# Design review: a helical minibinder against a bacterial DUF1820 family protein

A tyrosine stands out from a strand of the target, a bacterial DUF1820 family protein, offering a ring to pack against and a hydroxyl for hydrogen bonding. The binder that faces it has 79 residues in three helices.

Target sequence: MATIRADFDSYKIWYYSAHPYEALIYVYKEGRYVGRIVFVKDDAAIPENASNPEPSIHYPLSRFEDVVGILRQEKPLYLHLNLANKIGTLATSELEPAGEQEGV

Starting binder: QTLIEQISDIQVEMNDLIDTALWLARRQGREDVLRQLQAAIDEKGRLRAESKGEEEELRRYAEIKARVRAVLEALQRAQ

Predicted structure:
């Protein structure tokens, strides 16, 4: 199954006053741009997630505070994009066996 | 400024130009320009895998950025 994974360690937020997107978060690994998180109006159709070549993962604006909350965690994070079904994910970078996140 | 930082800056600038050009072309109903922009976007998606090192990557991003800027400027003149 073809996927893209972009691990990142830092980010910049562009919060627009007048733009087709409401906000963008650019994510970086060791100073290199590796992907972005895009926020659209809640009532707008969410554009399909894509890569070019970096992943662009799209959310409705109502998810913005949740996403920023995740970003403020000090755990390593990554963006994941499944190229077949275009499901995009903001995920922790912790490697774990099946069931490890169940509170062990 | 390192090559990695220059590549990152130009990618962010290019993404901003692409987003703006797509938005304006859609508002103007310019299917011809949308196809032109899509061709540039497709080329951008391939260039990292095709490039032999960071200097070539930077040069190719700069070329695509210049093409997108020219398209955006043409859209703005057509208003």
């Amino acid at each position: 199954m073809a996927t893209i994974r972009a691990d990142f360690d830092s980010y910049k937020i562009w919060y627009y006053s007048a733009h087709p997107y409401e906000a963008l978060i650019y994510v970086y690994k060791e100073g290199r741009y590796v992907g972005r998180i895009v926020f659209v109006k809640d009532d707008a159709a969410i554009p399909e997630n894509a890569s070019n070549p970096e992943p662009s993962i799209h959310y409705p604006l109502s998810r913005f505070e949740d996403v920023v909350g995740i970003l403020r965690q000090e755990k390593p994070l990554y963006l994941h994009l499944n190229l077949a079904n275009k499901i995009g994910t903001l995920a922790t970078s912790e490697l774990e066996p099946a069931g490890e996140q169940e509170g062990v | 400024q390192t090559l990695i930082e220059q590549i990152s800056d130009i990618q962010v600038e290019m993404n901003d130009l692409i987003d703006t050009a797509l938005w304006l072309a859609r508002r103007q109903g310019r299917e011809d320009v949308l196809r032109q922009l899509q061709a540039a976007i497709d080329e951008k998606g391939r260039l990292r895998a095709e490039s032999k090192g960071e200097e070539e990557e930077l040069r190719r991003y700069a070329e695509i950025k210049a093409r997108v800027r020219a398209v955006l400027e043409a859209l703005q003149r057509a208003q």

All structures here are predicted, and every effect on binding is computed from them, not measured.

That tyrosine is the target's Y33. At the start, binder helix 1 meets it through S8, Q11, V12 and N15, then continues toward target P20 and Y21. Helix 2 reaches the target loop carrying N52 and E54, and helix 3 pairs its E57 with target R32. Each trial makes one swap in the parent, meaning the best binder so far.

## Helix 1 along the strands and the P20 loop

Trial 1. With V12->D, the binder is predicted to grip the target far worse. The valine lies against the target's W14, Y26 and Y33, whereas the aspartate variant cannot be placed with confidence. Burying a charge among aromatic rings probably costs too much in lost hydration.

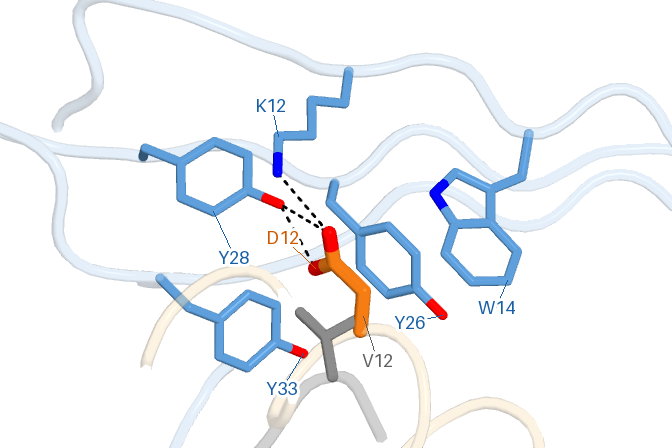
V12->D, with the old side chain in gray, the new one in orange, and target K12, W14, Y26, Y28 and Y33 in blue. Each close-up shows one of several predicted models, with close polar atoms joined by dashes; the description keeps to bonds found in a majority of the models.

Trial 2. I4->E is modelled as binding more loosely than the parent. The glutamate keeps the isoleucine's packing against target R32 and adds a salt bridge to it. However, binder E57 loses its own bridge to R32, binder K44 its bridge to target E54, and binder S8 its hydrogen bond to target G31. The new acid may compete for an arginine that already has a partner.

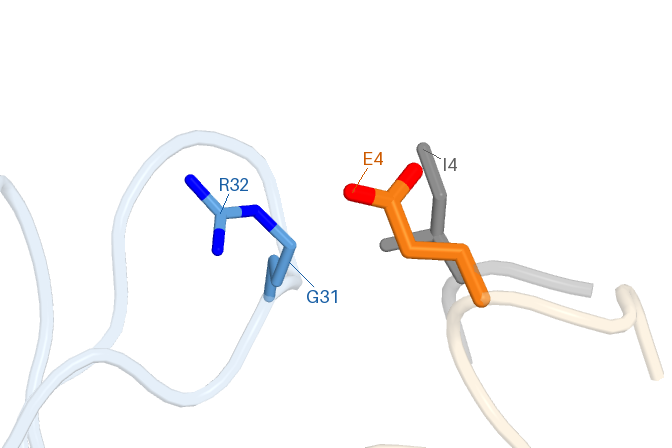
I4->E beside target G31 and R32.

Trial 3. The computed verdict on W23->T is essentially unchanged binding. Threonine rests against target P20 as tryptophan does, suggesting that this contact does not need a large ring. The parent keeps W23.

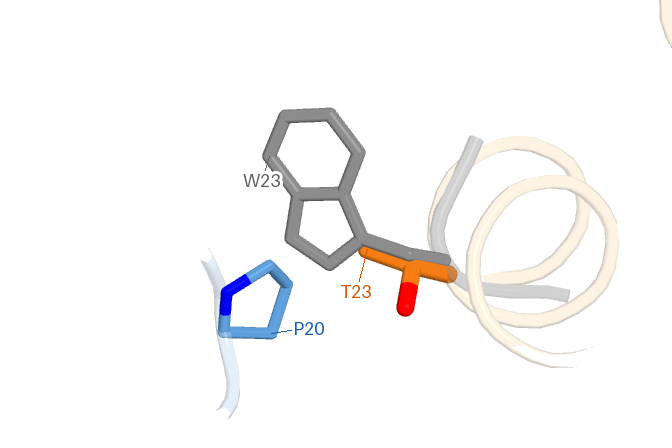
W23->T beside target P20.

Trial 4. Q11->L is predicted to be neutral for binding. Leucine preserves the glutamine's contact with target Y33 but cannot make its hydrogen bond to target E54. Either that bond contributes little or nonpolar packing makes up for it. The swap is not carried forward.

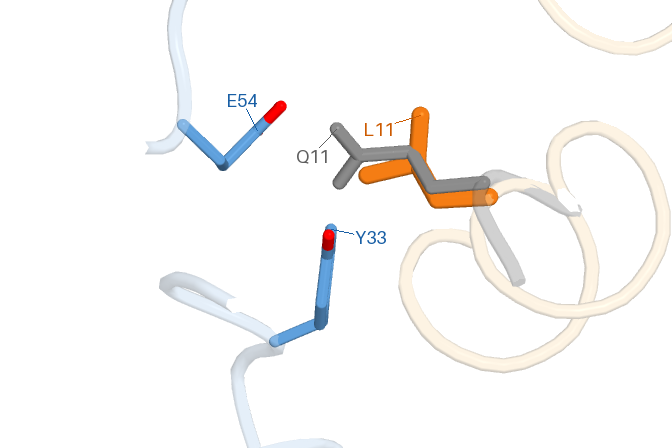
Q11->L with target Y33 and E54.

Trial 5. N15->Y is predicted to strengthen binding, and the variant becomes the parent. The asparagine's hydrogen bond to target Y33 gives way to packing against both Y33 and target R36. A broad ring suits aromatic and arginine neighbours, which may outweigh the losses elsewhere: binder S8 and V12 stop packing against target R32 and Y33 respectively, and binder K44 drops its hydrogen bond to the side chain of target N52.

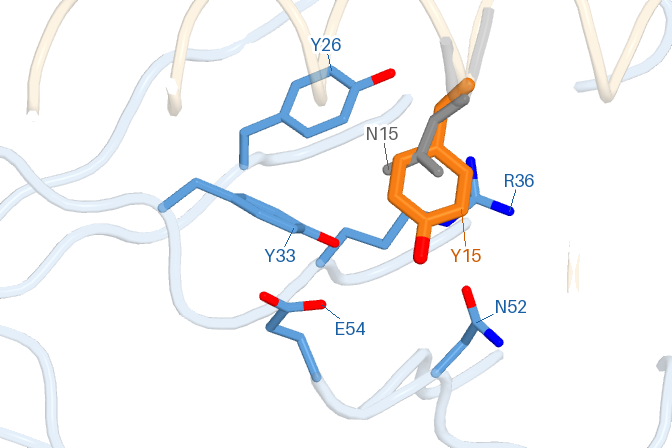
N15->Y among target Y26, Y33, R36, N52 and E54.

## The flanking contacts at target N52, P20 and R32

Trial 6. With K44->N, the binder is expected to hold the target less well. Asparagine still bonds to the backbone of target N52, but gives up the lysine's packing there and its salt bridge to target E54. Binder I41 also loses its backbone bond to N52, and binder Y15 leaves target R36, although binder V12 regains target Y33. The lysine's reach and charge probably matter, and it stays.

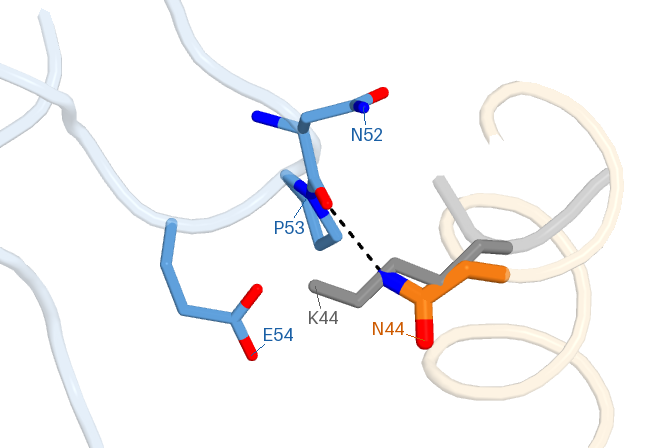
K44->N beside target N52, P53 and E54.

Trial 7. W23->H is modelled as on par with the parent and is not kept. The smaller, more polar ring still lies against target P20, again suggesting that tryptophan's full surface is unnecessary here.

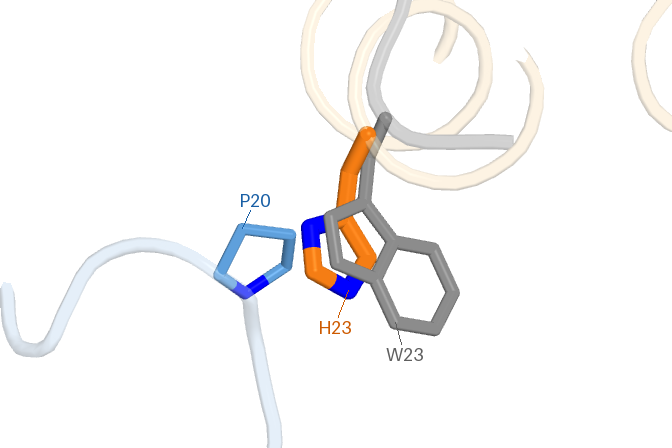
W23->H next to target P20.

Trial 8. The computed verdict on E57->D is greatly reduced binding. The glutamate forms a salt bridge with target R32, and with aspartate no reliable bound arrangement emerges. The charge is the same but the side chain is one methylene shorter, so reach is a plausible cause, though this contact alone hardly explains so large a loss.

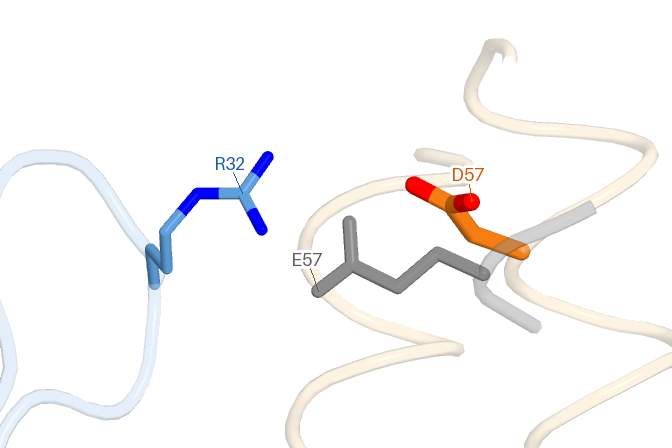
E57->D next to target R32.

## The aromatic patch and its rim

Trial 9. V12->R is predicted to be strongly destabilizing for binding. In this parent the valine sits against target W14 and Y26, while the arginine variant has no dependable placement. Since charges of either sign fare badly, the patch appears to favor a compact nonpolar side chain.

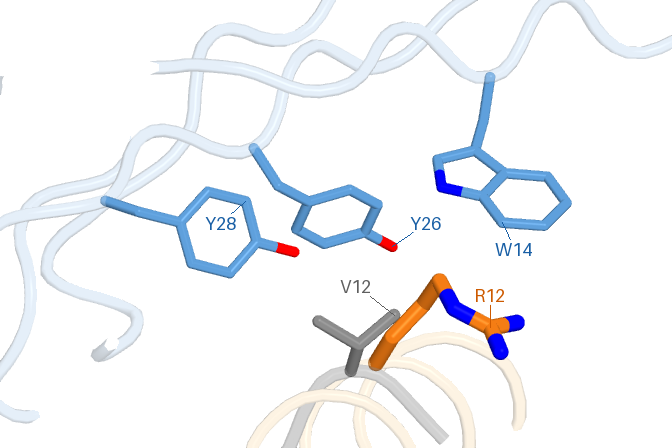
V12->R with target W14, Y26 and Y28.

Trial 10. R48->K is predicted to leave binding about the same. Lysine remains near the like charge of target R32 and lacks the arginine's salt bridge to target E54. That bridge seems dispensable, perhaps because binder K44 also pairs with the same glutamate. The parent retains R48.

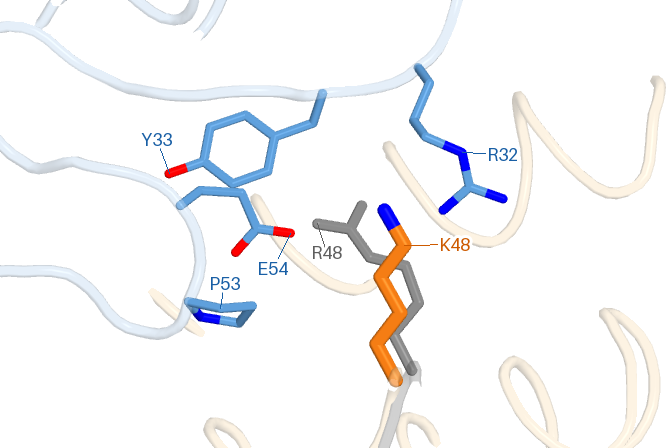
R48->K among target R32, Y33, P53 and E54.

Trial 11. With W23->I, the modelled grip on the target is weaker. Isoleucine still touches target P20, but on binder helix 2, I41 loses its backbone bond to target N52 and K44 stops packing against it. The local contact does not explain the result, nor does beta-branching alone, since threonine is tolerated in the earlier parent. A shift in how the binder sits is possible.

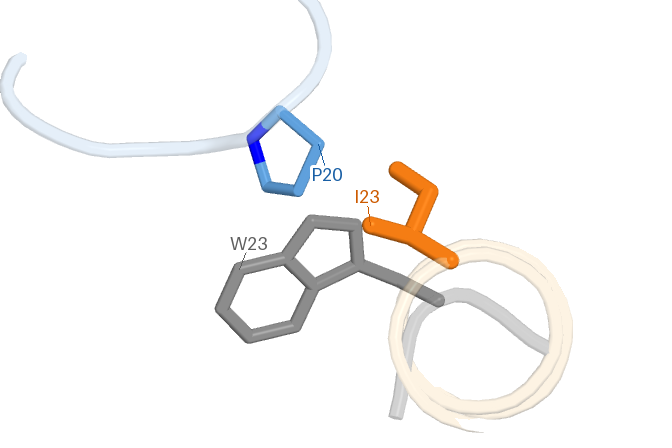
W23->I with target P20.

Trial 12. S8->T is expected to bind far more loosely than the parent. The serine fits against target Y28 and Y33 and hydrogen bonds to the backbone of target G31 and Y33. Threonine keeps a hydroxyl, yet its complex cannot be modelled with confidence. So close to the target's main chain, there is probably no room for an added methyl group.

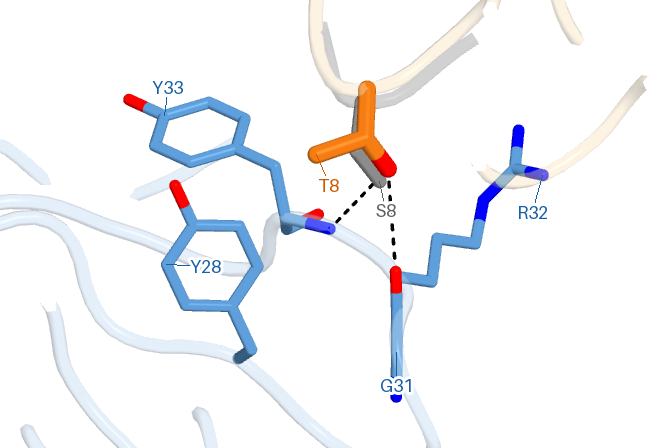
S8->T beside target Y28, G31, R32 and Y33.

Trial 13. The prediction for Q11->W is sharply reduced binding. Tryptophan keeps contact with target Y33 and loses the hydrogen bond to target E54, but so does the harmless leucine, which makes bulk the likelier cause. The surroundings rearrange accordingly: binder S8 loses target Y28 and its bond to target G31, and binder Y15 loses target R36. New packing by binder E5, V12 and R48, on target G31, Y33 and P53 respectively, does not compensate.

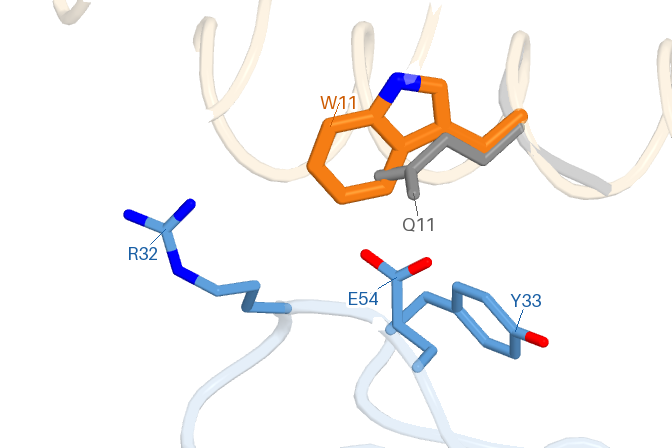
Q11->W with target R32, Y33 and E54.

## The target's H19 and N52 loops, and R36

Trial 14. T20->W is computed to stabilize binding, and it joins Y15 in the parent. The threonine has no consistent contact with the target, whereas tryptophan reaches target H19 and P20. A flat indole suits histidine and proline rings, and the gain probably comes from adding this surface while leaving the other contacts in place.

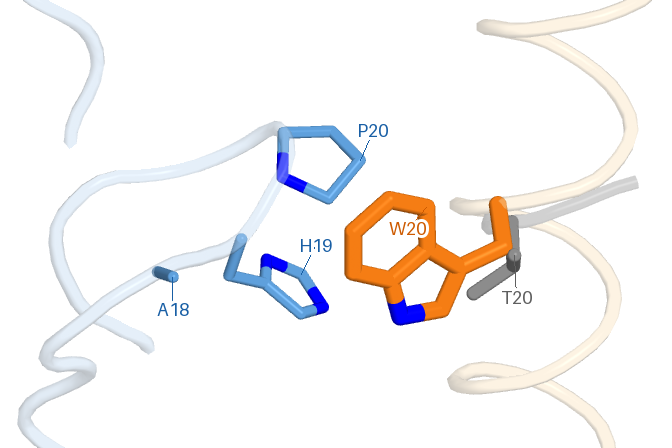
T20->W beside target A18, H19 and P20.

Trial 15. K44->W is predicted to weaken binding. Tryptophan leans on target P53, replacing the lysine's hydrogen bond to the target N52 backbone and its salt bridge to target E54. Binder Y15 gains a bond to that backbone, and binder D16 and R48 gain packing against target W14 and E54 respectively. These additions apparently count for less than the lysine's polar contacts.

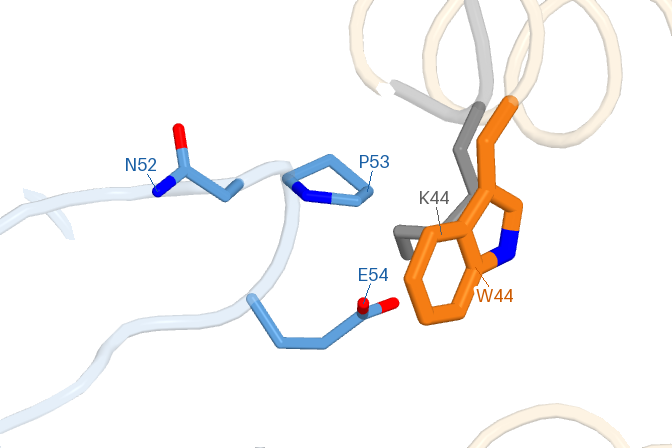
K44->W beside target N52, P53 and E54.

Trial 16. With I18->K, the binder is expected to grip about as well as before. The isoleucine makes no lasting target contact, and lysine brings a positive charge near target R36. Any repulsion seems mild, perhaps because the flexible side chain can turn toward solvent. The parent keeps I18.

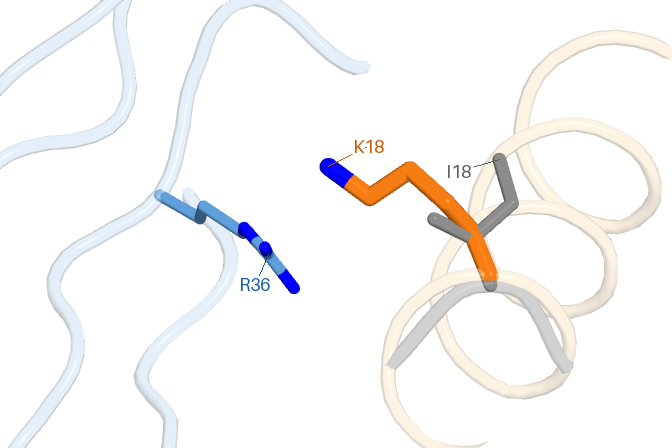
I18->K near target R36.

Trial 17. Y15->E is modelled as binding more tightly than the parent, and is carried forward with W20. The tyrosine packs against target Y33 and R36 and, in this parent, hydrogen bonds to target N52. Glutamate instead both packs against Y33 and hydrogen bonds to it, despite the nearby like charge of target E54. Binder V12 recovers its contact with Y33, while binder S8 and I41 lose packing against target Y28 and N52 respectively. Combining the asparagine's kind of bond with the tyrosine's kind of packing on target Y33 may explain the gain.

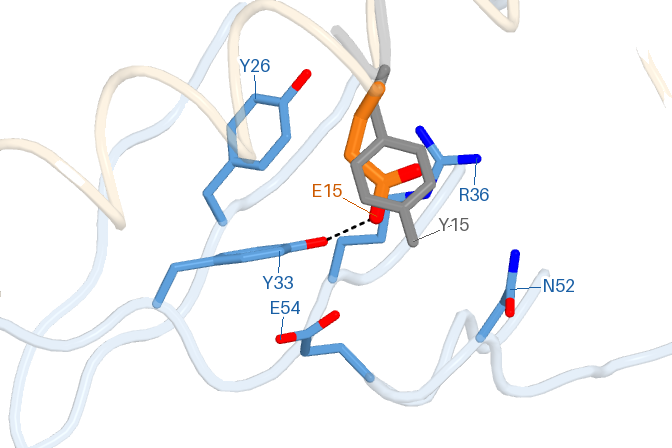
Y15->E among target Y26, Y33, R36, N52 and E54.

Trial 18. The computed verdict on K44->W, now in the parent carrying E15, is reduced binding. Tryptophan again trades the links to target N52 and E54 for contact with P53. Binder E15 gains a salt bridge to target R36, and binder E5 and I41 gain packing against target G31 and N52. However, binder S8 loses its hold on target G31 and R32, and binder Q11 its bond to target E54. The preference for lysine thus holds in both parents.

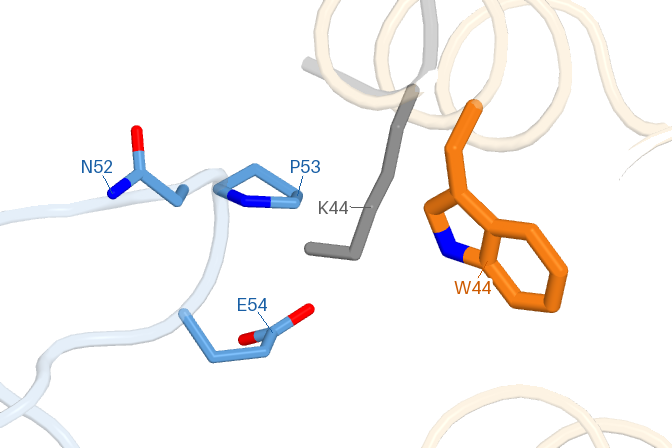
K44->W with target N52, P53 and E54.

Trial 19. D16->P is predicted to destabilize binding and is not adopted. The aspartate hydrogen bonds to target H19, while the proline bonds to it through the backbone and also packs against it. Binder V12 gains target W14, and binder E15 gains target Y26 and R36, so the contacts do not account for the loss. Proline lacks the amide hydrogen a helix relies on and may strain helix 1.

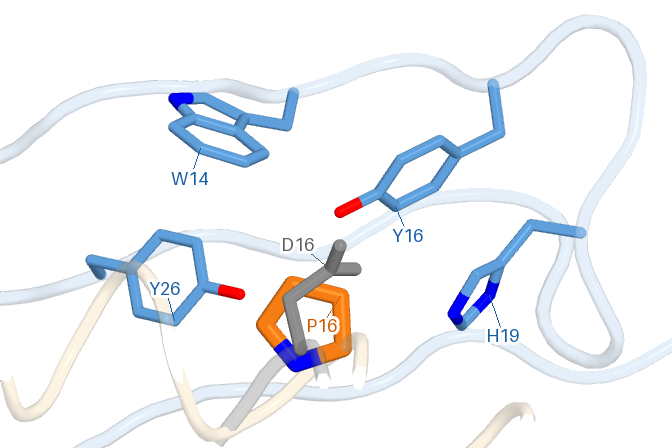
D16->P among target W14, Y16, H19 and Y26.

## The whole interface

The best design is the one from trial 17, which differs from the start by N15->E/T20->W. It is predicted to bind far better than the starting binder, and its interface is modelled with confidence.

Final binder: QTLIEQISDIQVEMEDLIDWALWLARRQGREDVLRQLQAAIDEKGRLRAESKGEEEELRRYAEIKARVRAVLEALQRAQ

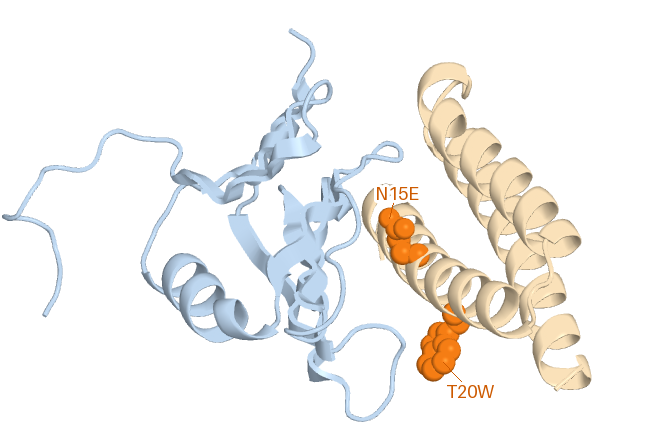
The final complex, with the target in pale blue, the binder in pale orange and the side chains changed by N15->E/T20->W as orange spheres.

The predictions favor a helix fitted closely around target Y33, with a small serine at binder position 8, a compact nonpolar residue at 12 and a medium-sized glutamine or leucine at 11. At binder position 15, tyrosine improves on asparagine, and a glutamate that both packs and hydrogen bonds improves on tyrosine. Tryptophan at binder position 20 extends the interface over target H19 and P20. On the other helices, the models prefer long charged side chains: binder K44 for target N52 and E54, and binder E57 for target R32.

There is some latitude in the binder, since lysine at 18 or 48 and threonine or histidine at 23 make little computed difference. The predictions disfavor charge at 12, an added methyl at 8, a bulky ring at 11 and a shorter acid at 57 most strongly. They also argue against glutamate at 4, proline at 16, isoleucine at 23, and asparagine or tryptophan at 44. Several of those swaps add contacts, so a new contact is best weighed against what it displaces.